# Side-chain replacements in an antibody Fv directed at an AlpA family phage regulatory protein

The site on this AlpA family phage regulatory protein posed a mixed chemical problem. Arginines and glutamates lay close to aromatic and aliphatic side chains, so a binder had to cover nonpolar surface without leaving buried charges unpaired. Structures and binding changes alike were predicted by computation, not measured in the laboratory.

Target sequence: MSTTFISPTPEQRLQVLRNYGEQGDRLVRERERQRITSISRSTAWKLEQVGKFPQRKSIGLKSCGWLLSDLLCWINER

Starting Fv: VH: QVQLVQSGAEVKKPGASVKVSCKASGYTFTKYITNWVRQAPGQGLEWMGEIYPEDGEAYYDEKFQGRVTMTRDTSISTAYMELSRLRSDDTAVYYCARYGPASGFAFDYWGQGTTVTVSS VL: DIQMTQSPSFLSASVGDRVTITCRASQSVSSRLAWYQQKPEKAPKRLIYKASTLQSGVPSRFSGSGSGTEFTLTISSLQPEDFATYYCQQIYSDSLTFGQGTKLEIK

Here is the predicted structure of the unmutated complex.
């Protein structure tokens, strides 16, 4: 059963990036997000609508992404 | 304990189709992506595509687009890969493999392989 | 498409030797790289994921390093059971490509 996604603390973000060998946080686009989370675009959208997935952020007028640390925390909490 | 068990060996003629099954046990089938990889005799590993069992979405490597169909039946935790219009160079061992968040961005469990022989 | 190039393609070494296999990506794959061992007539087995994390149950003589485009698998003291073919794989792009493999023979 999916749980509500709660924004990680700065300490949680640093730890998860370290655990996954990532040098720093960044915004991640859809295709990379799919690989990181192992869920389809439609499933991620559905979970986002009910607060069970990290909210996407605007990168520019036509694009969006997710914080890498949000995605990594989400997969750790599942 | 995690297990992926594939269907048995197949012998096919050029132009035919083959459908290989991969039955999962020991984990929640819908939480992991099922991938298909093949290996021609004496050759390396070649990724064919993946299926998200939760909703059945599939994505294929470009070289197989139009010939491969990946499906699943969640009631029996089974993934399928069907390759059509077979040629002799489709002779290979076909593997299914599990990928997901808990897998650490790699294929952690593999099926035993299914040998498909295409001969005229 | 990200091409993965392993070197060497073939390696012969003695029990006890230190062996290094390299994998080069045509563009960055971050740390999304895995190493697999495949013995004859068997499915591949995962050795390393996230470039450097050792799979549980894999002997500590195996290690991985690198990020971006250059990666290394090291076996610190080769054992007879390490005879196999080794593959790297990137899990970064849409098409998940493998290196061509490195066949390791024990003298």
């Amino acid at each position: 059963m999916s749980t509500t996604f709660i924004s990680p603390t700065p300490e949680q973000r640093l730890q998860v990036l370290r655990n996954y060998g990532e040098q720093g946080d960044r915004l991640v686009r859809e295709r990379e997000r799919q690989r990181i989370t192992s869920i389809s675009r439609s499933t991620a959208w559905k979970l986002e609508q009910v607060g069970k997935f990290p909210q996407r952020k605007s990168i520019g007028l036509k694009s969006c992404g997710w914080l890498l640390s949000d995605l990594l925390c989400w997969i750790n909490e599942r | 304990q995690v297990q992926l068990v594939q269907s048995g060996a197949e012998v096919k003629k050029p132009g035919a189709s083959v459908k290989v099954s991969c039955k999962a046990s020991g984990y929640t089938f819908t939480k992991y992506i099922t991938n298909w990889v093949r290996q021609a005799p004496g050759q390396g590993l070649e990724w064919m595509g993946e299926i998200y069992p939760e909703d059945g979405e599939a994505y294929y490597d470009e070289k197989f687009q139009g010939r491969v169909t990946m499906t699943r039946d969640t009631s029996i935790s089974t993934a399928y890969m069907e390759l059509s219009r077979l040629r002799s160079d489709d002779t290979a061992v076909y593997y299914c493999a599990r990928y997901g968040p808990a897998s650490g961005f790699a294929f952690d469990y593999w099926g035993q392989g299914t040998t498909v022989t295409v001969s005229s | 498409d990200i091409q993965m190039t392993q070197s060497p393609s073939f390696l012969s070494a003695s029990v006890g030797d230190r062996v290094t296999i390299t994998c080069r990506a045509s563009q960055s794959v971050s740390s999304r790289l895995a190493w697999y061992q495949q013995k004859p007539e068997k499915a591949p087995k995962r050795l390393i994921y996230k470039a450097s994390t050792l799979q549980s149950g894999v002997p500590s003589r195996f290690s991985g390093s690198g990020s971006g485009t250059e990666f290394t698998l090291t076996i610190s003291s080769l054992q007879p059971e390490d005879f196999a073919t080794y593959y790297c794989q990137q899990i970064y792009s849409d098409s998940l490509t493998f290196g061509q493999g490195t066949k390791l023979e024990i003298k």

Binder residues carry the prefix HC (heavy chain) or LC (light chain), and unprefixed residues belong to the target. Numbering is sequential along each chain and follows no antibody scheme. Each trial modified the best design so far, called the reference.

## Trial 1: HC Glu50→Gln and LC Ser93→Glu

HC Glu50→Gln with LC Ser93→Glu amounted to a large downgrade in predicted binding. HC Glu50 had formed a salt bridge with Arg35, and LC Ser93 a backbone hydrogen bond to it. The variant could not be placed reliably. Neutralizing the salt bridge was a plausible cause, although the replacements were not separated.

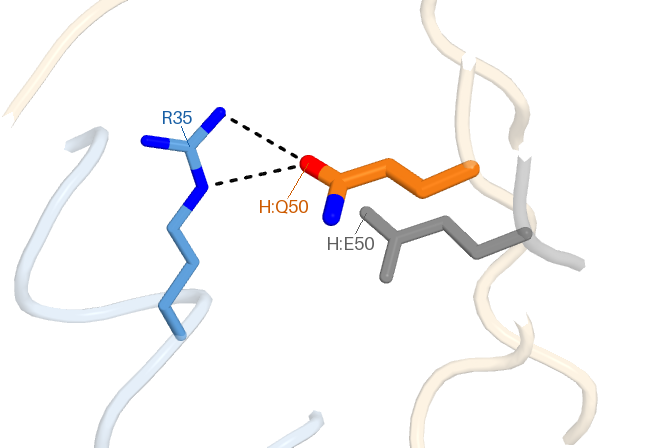
HC Glu50→Gln beside Arg35, with the old side chain gray, the new one orange and the target blue. Throughout, dashed lines are the polar contacts of just the one model drawn; the text follows the consensus of the predictions, so the two can differ.

## Trial 2: HC Ile33→Phe

The HC Ile33→Phe variant was predicted to lose affinity. The isoleucine had rested on Ser38, whereas the ring lay against Gln34 and Arg35. HC Tyr52 gained a hydrogen bond to the Ser38 backbone, but HC Pro101 left Ile75, perhaps the costlier change.

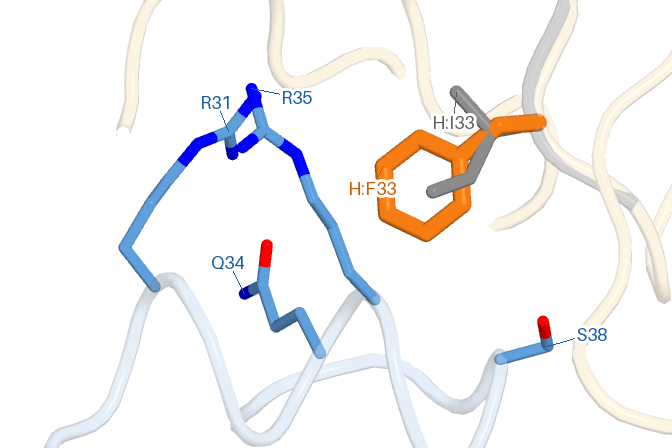
HC Ile33→Phe with Arg31, Gln34, Arg35 and Ser38, the old binder superposed on the new pose.

## Trial 3: HC Glu50→Tyr

The computed effect of HC Glu50→Tyr on binding was strongly unfavorable. No dependable pose emerged. Both variants lacking this carboxylate had fared badly, suggesting that Arg35 needed a charged partner.

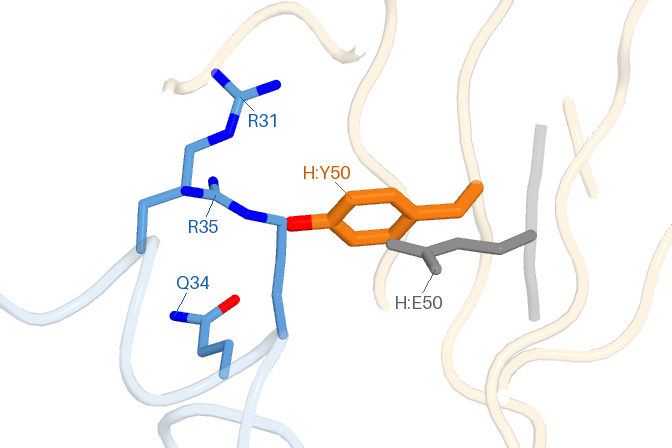
HC Glu50→Tyr near Arg31, Gln34 and Arg35.

## Trial 4: HC Ile33→Phe and LC Ser31→Lys

With HC Ile33→Phe and LC Ser31→Lys, the Fv was expected to bind more tightly, and it became the reference. The phenylalanine exchanged Ser38 for Arg31, Gln34 and Arg35. LC Ser31 had hydrogen-bonded to the Gly21 backbone; the longer lysine lay against Tyr20 and Gly21 and made a main-chain hydrogen bond with Tyr20. Since the phenylalanine alone had been detrimental, the lysine apparently tipped the balance, despite lost contacts with Asn19, Leu72 and Ile75.

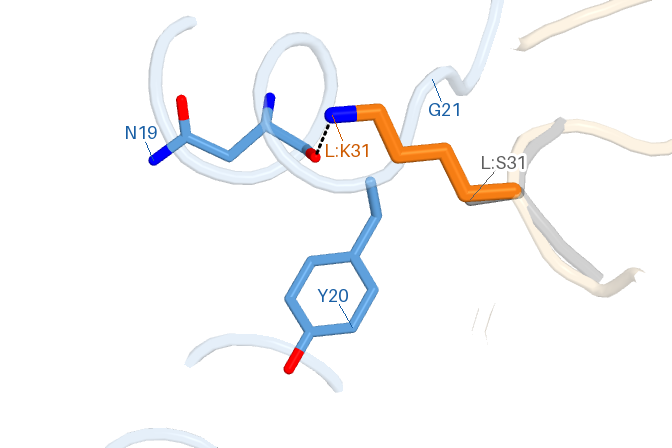
LC Ser31→Lys with Asn19, Tyr20 and Gly21, the old binder superposed on the new pose.

## Trial 5: LC Ser30→Tyr

LC Ser30→Tyr was a severe setback for modelled binding. The serine had nestled against Gly21 and Glu22, but the tyrosine only grazed Arg26, and neighboring LC Lys31 lost its hold on Tyr20. The ring was probably too bulky here.

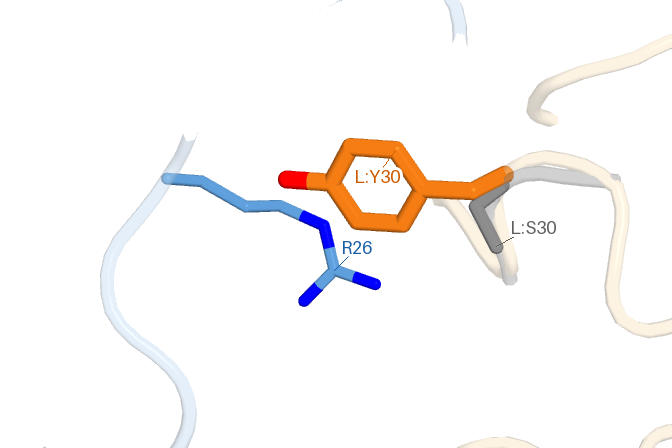
LC Ser30→Tyr with Arg26, the old binder superposed on the new pose.

## Trial 6: HC Phe105→Val

The HC Phe105→Val variant was predicted to lose much affinity. The ring had covered Tyr20 and Ile36, and without it the complex could not be modelled confidently. Valine presumably lacked the reach to span this nonpolar patch.

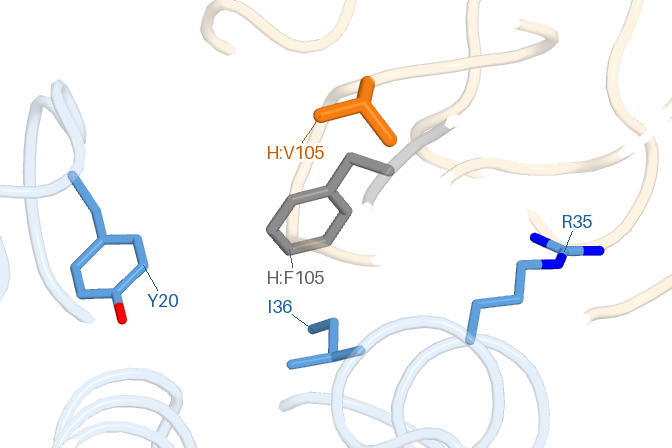
HC Phe105→Val near Tyr20, Arg35 and Ile36.

## Trial 7: LC Asp94→Gln

LC Asp94→Gln had an unfavorable effect on computed binding. The backbone hydrogen bond to Arg35 survived, but the neutral amide forfeited the salt bridge with Arg31. A hydrogen bond gained between LC Ser30 and Glu22 apparently did not compensate.

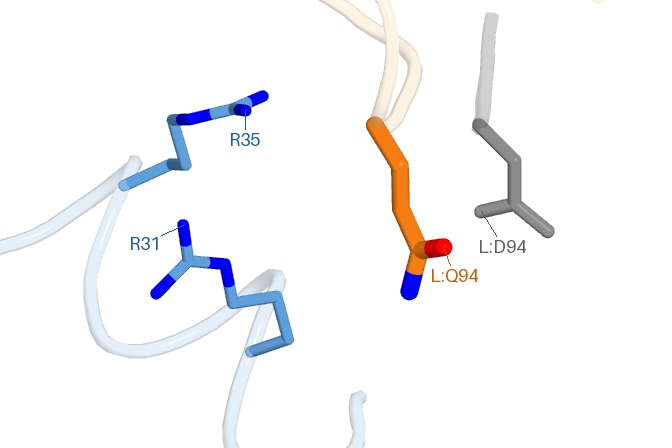
LC Asp94→Gln beside Arg31 and Arg35.

## Trial 8: HC Tyr52→Leu

The HC Tyr52→Leu variant was expected to bind more tightly than the reference, which it replaced. The tyrosine had contacted only Gln34, whereas leucine also reached Ser38, Ile39 and Ser40. HC Glu54 and HC Asp55 gained contacts with Ser40, and HC Phe33 with Ser38. The smaller, branched side chain seemingly let CDR-H2 settle against this target loop.

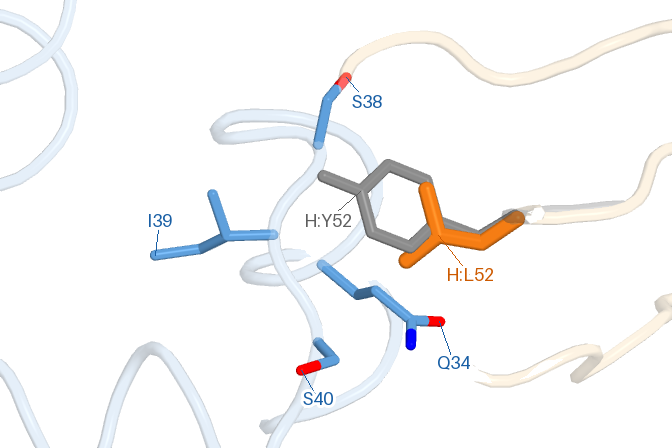
HC Tyr52→Leu with Gln34, Ser38, Ile39 and Ser40, the old binder superposed on the new pose.

## Trial 9: HC Phe33→Met and HC Tyr59→Trp

HC Phe33→Met with HC Tyr59→Trp was roughly neutral for predicted binding and was not kept. Methionine retained Arg35 but gave up Gln34 and Ser38. Tryptophan still covered Arg31 and Gln34, without the hydrogen bond to the latter, and HC Leu52 lost Ile39. The contacts did not explain why these losses were tolerated.

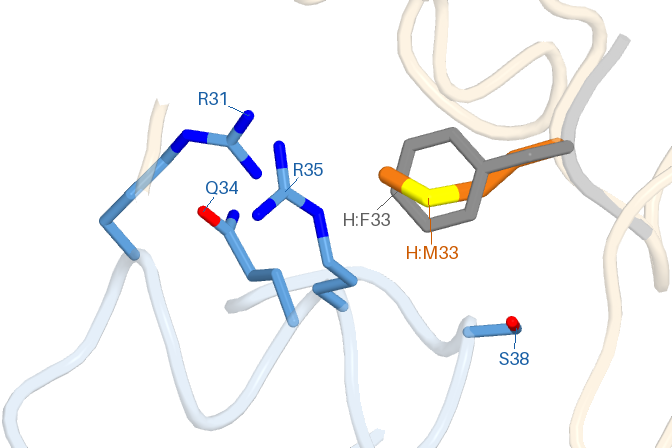
HC Phe33→Met among Arg31, Gln34, Arg35 and Ser38.

## Trial 10: HC Leu52→Phe and LC Lys31→Val

The variant carrying HC Leu52→Phe and LC Lys31→Val was predicted to lose affinity. Phenylalanine held the Ser38 to Ser40 loop but lost Gln34, which also lost its hydrogen bond with HC Tyr59. Valine touched Gly21 alone, and LC Lys50 also left Tyr20. Either replacement could have been responsible.

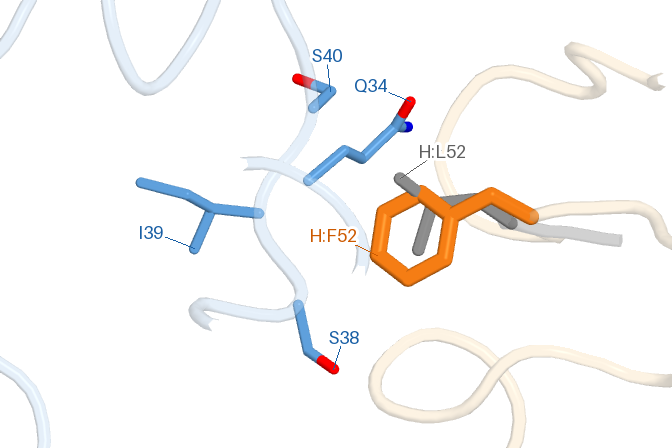
HC Leu52→Phe beside Gln34, Ser38, Ile39 and Ser40.

## Trial 11: HC Gly100→Lys and HC Ser103→Thr

The computed effect of HC Gly100→Lys with HC Ser103→Thr on binding was strongly favorable, and both entered the reference. The glycine had merely brushed Ser38, and the lysine found no lasting partner. Threonine, unlike the unengaged serine, hydrogen-bonded to Glu22 and lay against Ile36, a dual role suited to its hydroxyl and methyl groups.

HC Ala102 also gained contact with Tyr20 and a main-chain hydrogen bond with Ile36, while HC Tyr99 and LC Ser30 lost hydrogen bonds. The contacts pointed to the threonine, but replacing a flexible glycine may also have reshaped CDR-H3, so neither could be credited alone.

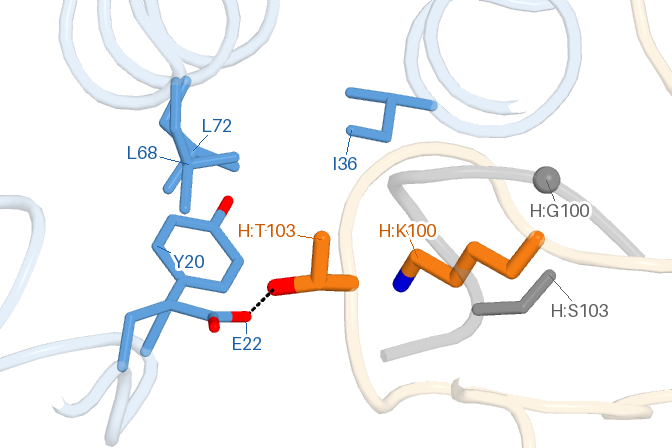
HC Gly100→Lys and HC Ser103→Thr with Tyr20, Glu22, Ile36, Leu68 and Leu72, the old binder superposed on the new pose.

## Trial 12: HC Pro101→Phe

The HC Pro101→Phe variant was expected to bind far less tightly than the reference. Proline had rested on Ser38; phenylalanine reached Tyr20, Ile36, Leu72 and Ile75, but HC Ala102 lost both its contacts. The loop shape supported by proline probably mattered more than additional nonpolar burial.

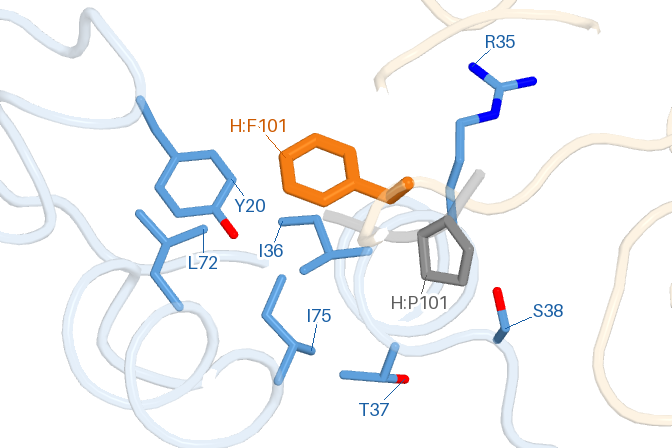
HC Pro101→Phe with target residues including Tyr20, Ile36, Ser38, Leu72 and Ile75.

## Trial 13: LC Lys50→Asn

LC Lys50→Asn represented a large downgrade in modelled binding. Asparagine kept the Tyr20 contact and added a hydrogen bond to the Asn19 backbone. Despite other gains, HC Ala102 lost Tyr20, HC Thr103 lost Glu22 and HC Phe33 lost Arg35, suggesting an indirect cost through the heavy chain.

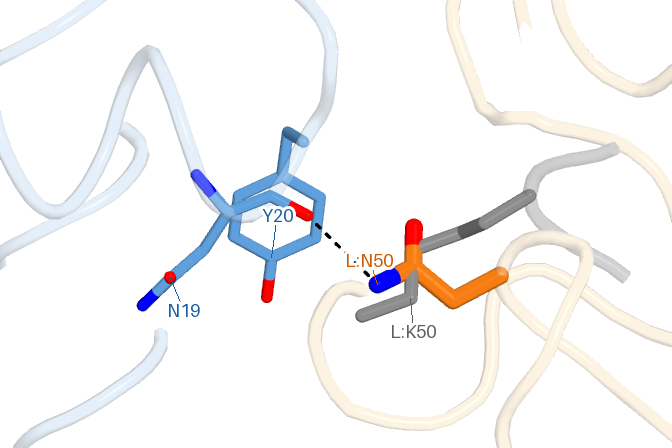
LC Lys50→Asn beside Asn19 and Tyr20.

## Trial 14: HC Thr103→Lys and LC Asp94→Gln

With HC Thr103→Lys and LC Asp94→Gln, affinity was predicted to fall sharply. Lysine kept neither of threonine's contacts with Glu22 and Ile36, HC Ala102 disengaged, and glutamine lost Arg31. The glutamine alone had cost less on an earlier reference, which suggested that losing the threonine added to the damage.

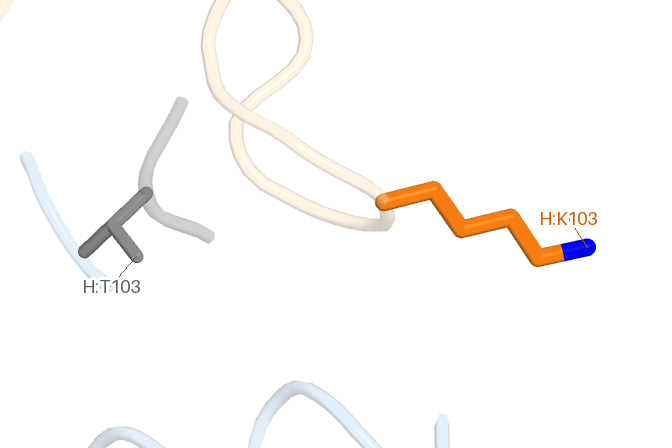
HC Thr103→Lys, the old binder superposed on the new pose, with no target residue near enough to draw.

## Trial 15: HC Tyr59→Phe

HC Tyr59→Phe had essentially no effect on computed binding, and the reference stood. The ring stayed on Arg31, while removing the hydroxyl eliminated a hydrogen bond to Gln34 that apparently contributed little.

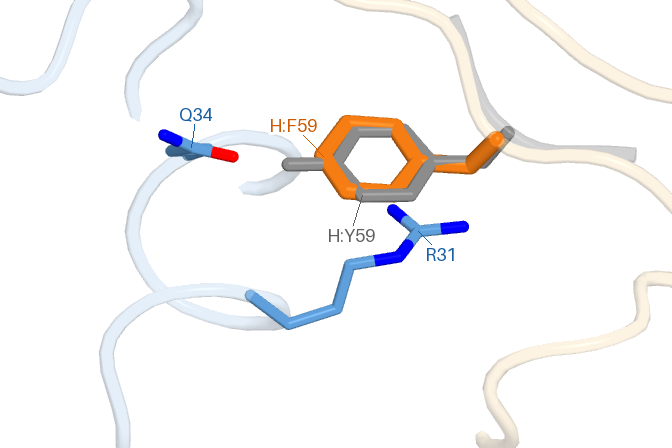
HC Tyr59→Phe beside Arg31 and Gln34.

## Trial 16: HC Tyr32→His and LC Lys31→Arg

The variant combining HC Tyr32→His and LC Lys31→Arg was expected to bind much more weakly. Histidine lost only a marginal contact with Ser38, and arginine lay on Gly21 as lysine had. These small differences did not account for the result.

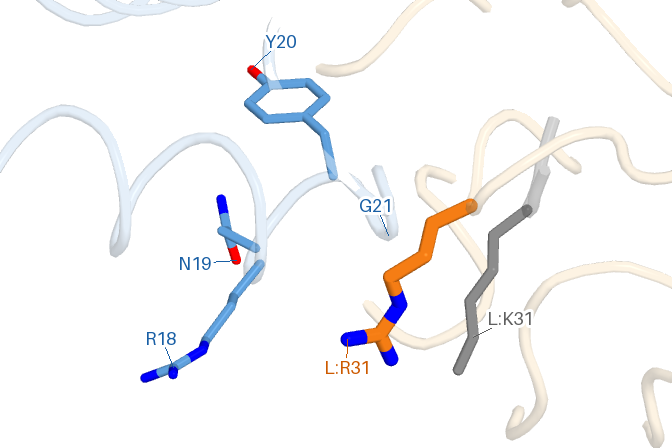
LC Lys31→Arg near Arg18, Asn19, Tyr20 and Gly21.

## Trial 17: HC Phe105→Tyr and LC Leu96→Ile

HC Phe105→Tyr with LC Leu96→Ile was about neutral for predicted binding and was not adopted. An aromatic ring still met Tyr20 and an aliphatic chain still met Arg35, consistent with two conservative replacements.

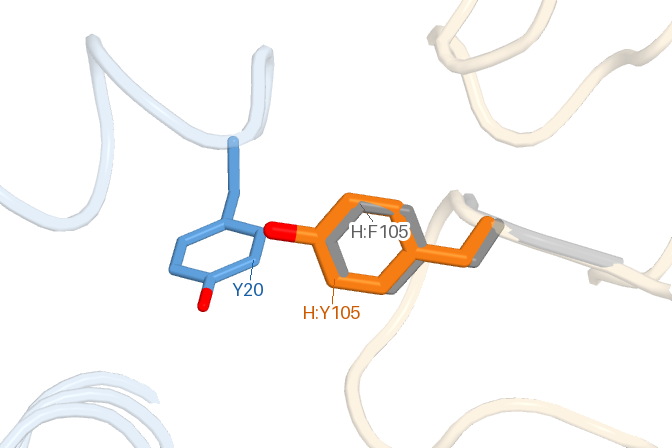
HC Phe105→Tyr beside Tyr20.

## Trial 18: HC Ala102→Gln and LC Ser93→Tyr

The variant with HC Ala102→Gln and LC Ser93→Tyr was predicted to lose much affinity. Glutamine preserved alanine's contacts with Tyr20 and Ile36 and added Ile75, while tyrosine kept the backbone hydrogen bond to Arg35. HC Phe33 lost Ser38 and LC Lys31 lost Gly21. Added bulk may have shifted the Fv, but the contacts explained so large a loss poorly.

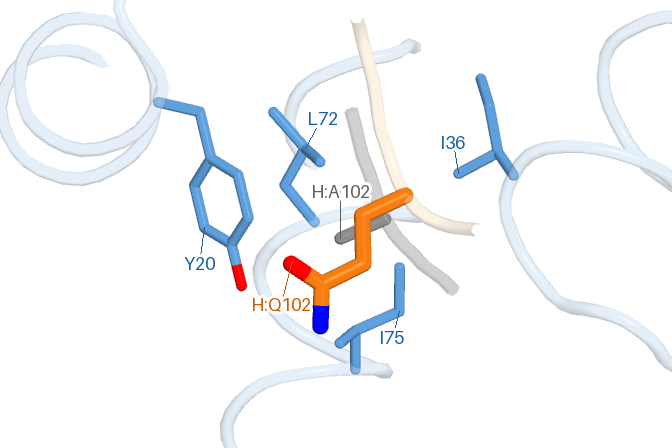
HC Ala102→Gln among Tyr20, Ile36, Leu72 and Ile75.

## The resulting design and the preferences of the site

The best design came from trial 11 and carried HC Ile33→Phe, HC Tyr52→Leu, HC Gly100→Lys, HC Ser103→Thr and LC Ser31→Lys. Its interface was modelled with confidence, and its predicted binding far surpassed that of the starting Fv.

Final Fv: VH: QVQLVQSGAEVKKPGASVKVSCKASGYTFTKYFTNWVRQAPGQGLEWMGEILPEDGEAYYDEKFQGRVTMTRDTSISTAYMELSRLRSDDTAVYYCARYKPATGFAFDYWGQGTTVTVSS VL: DIQMTQSPSFLSASVGDRVTITCRASQSVSKRLAWYQQKPEKAPKRLIYKASTLQSGVPSRFSGSGSGTEFTLTISSLQPEDFATYYCQQIYSDSLTFGQGTKLEIK

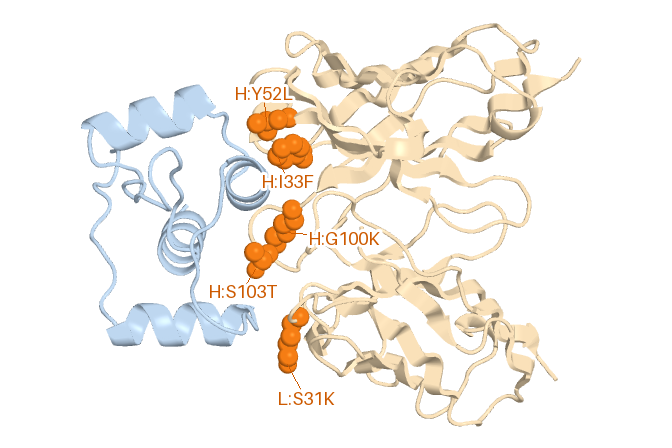
The final complex, with the target pale blue, the binder pale orange and the replaced side chains as orange spheres.

Around Arg31 and Arg35, the predictions favored the carboxylates of HC Glu50 and LC Asp94. Along the Ser38 to Ser40 loop, they preferred the compact HC Leu52 to tyrosine. At Tyr20, Glu22 and Ile36, they favored a CDR-H3 with the small residues HC Pro101, HC Ala102 and HC Thr103, the last introduced together with HC Lys100, and an aromatic ring at HC position 105. LC Lys31 and LC Lys50 suited the edge formed by Tyr20 and Gly21, while HC position 59 tolerated other aromatic side chains.

The predictions disfavored neutralizing the acidic partners of the arginines, shrinking HC Phe105 to valine, and placing rings at LC position 30 or HC position 101. New contacts did not pay in any variant that displaced HC Ala102 from Tyr20.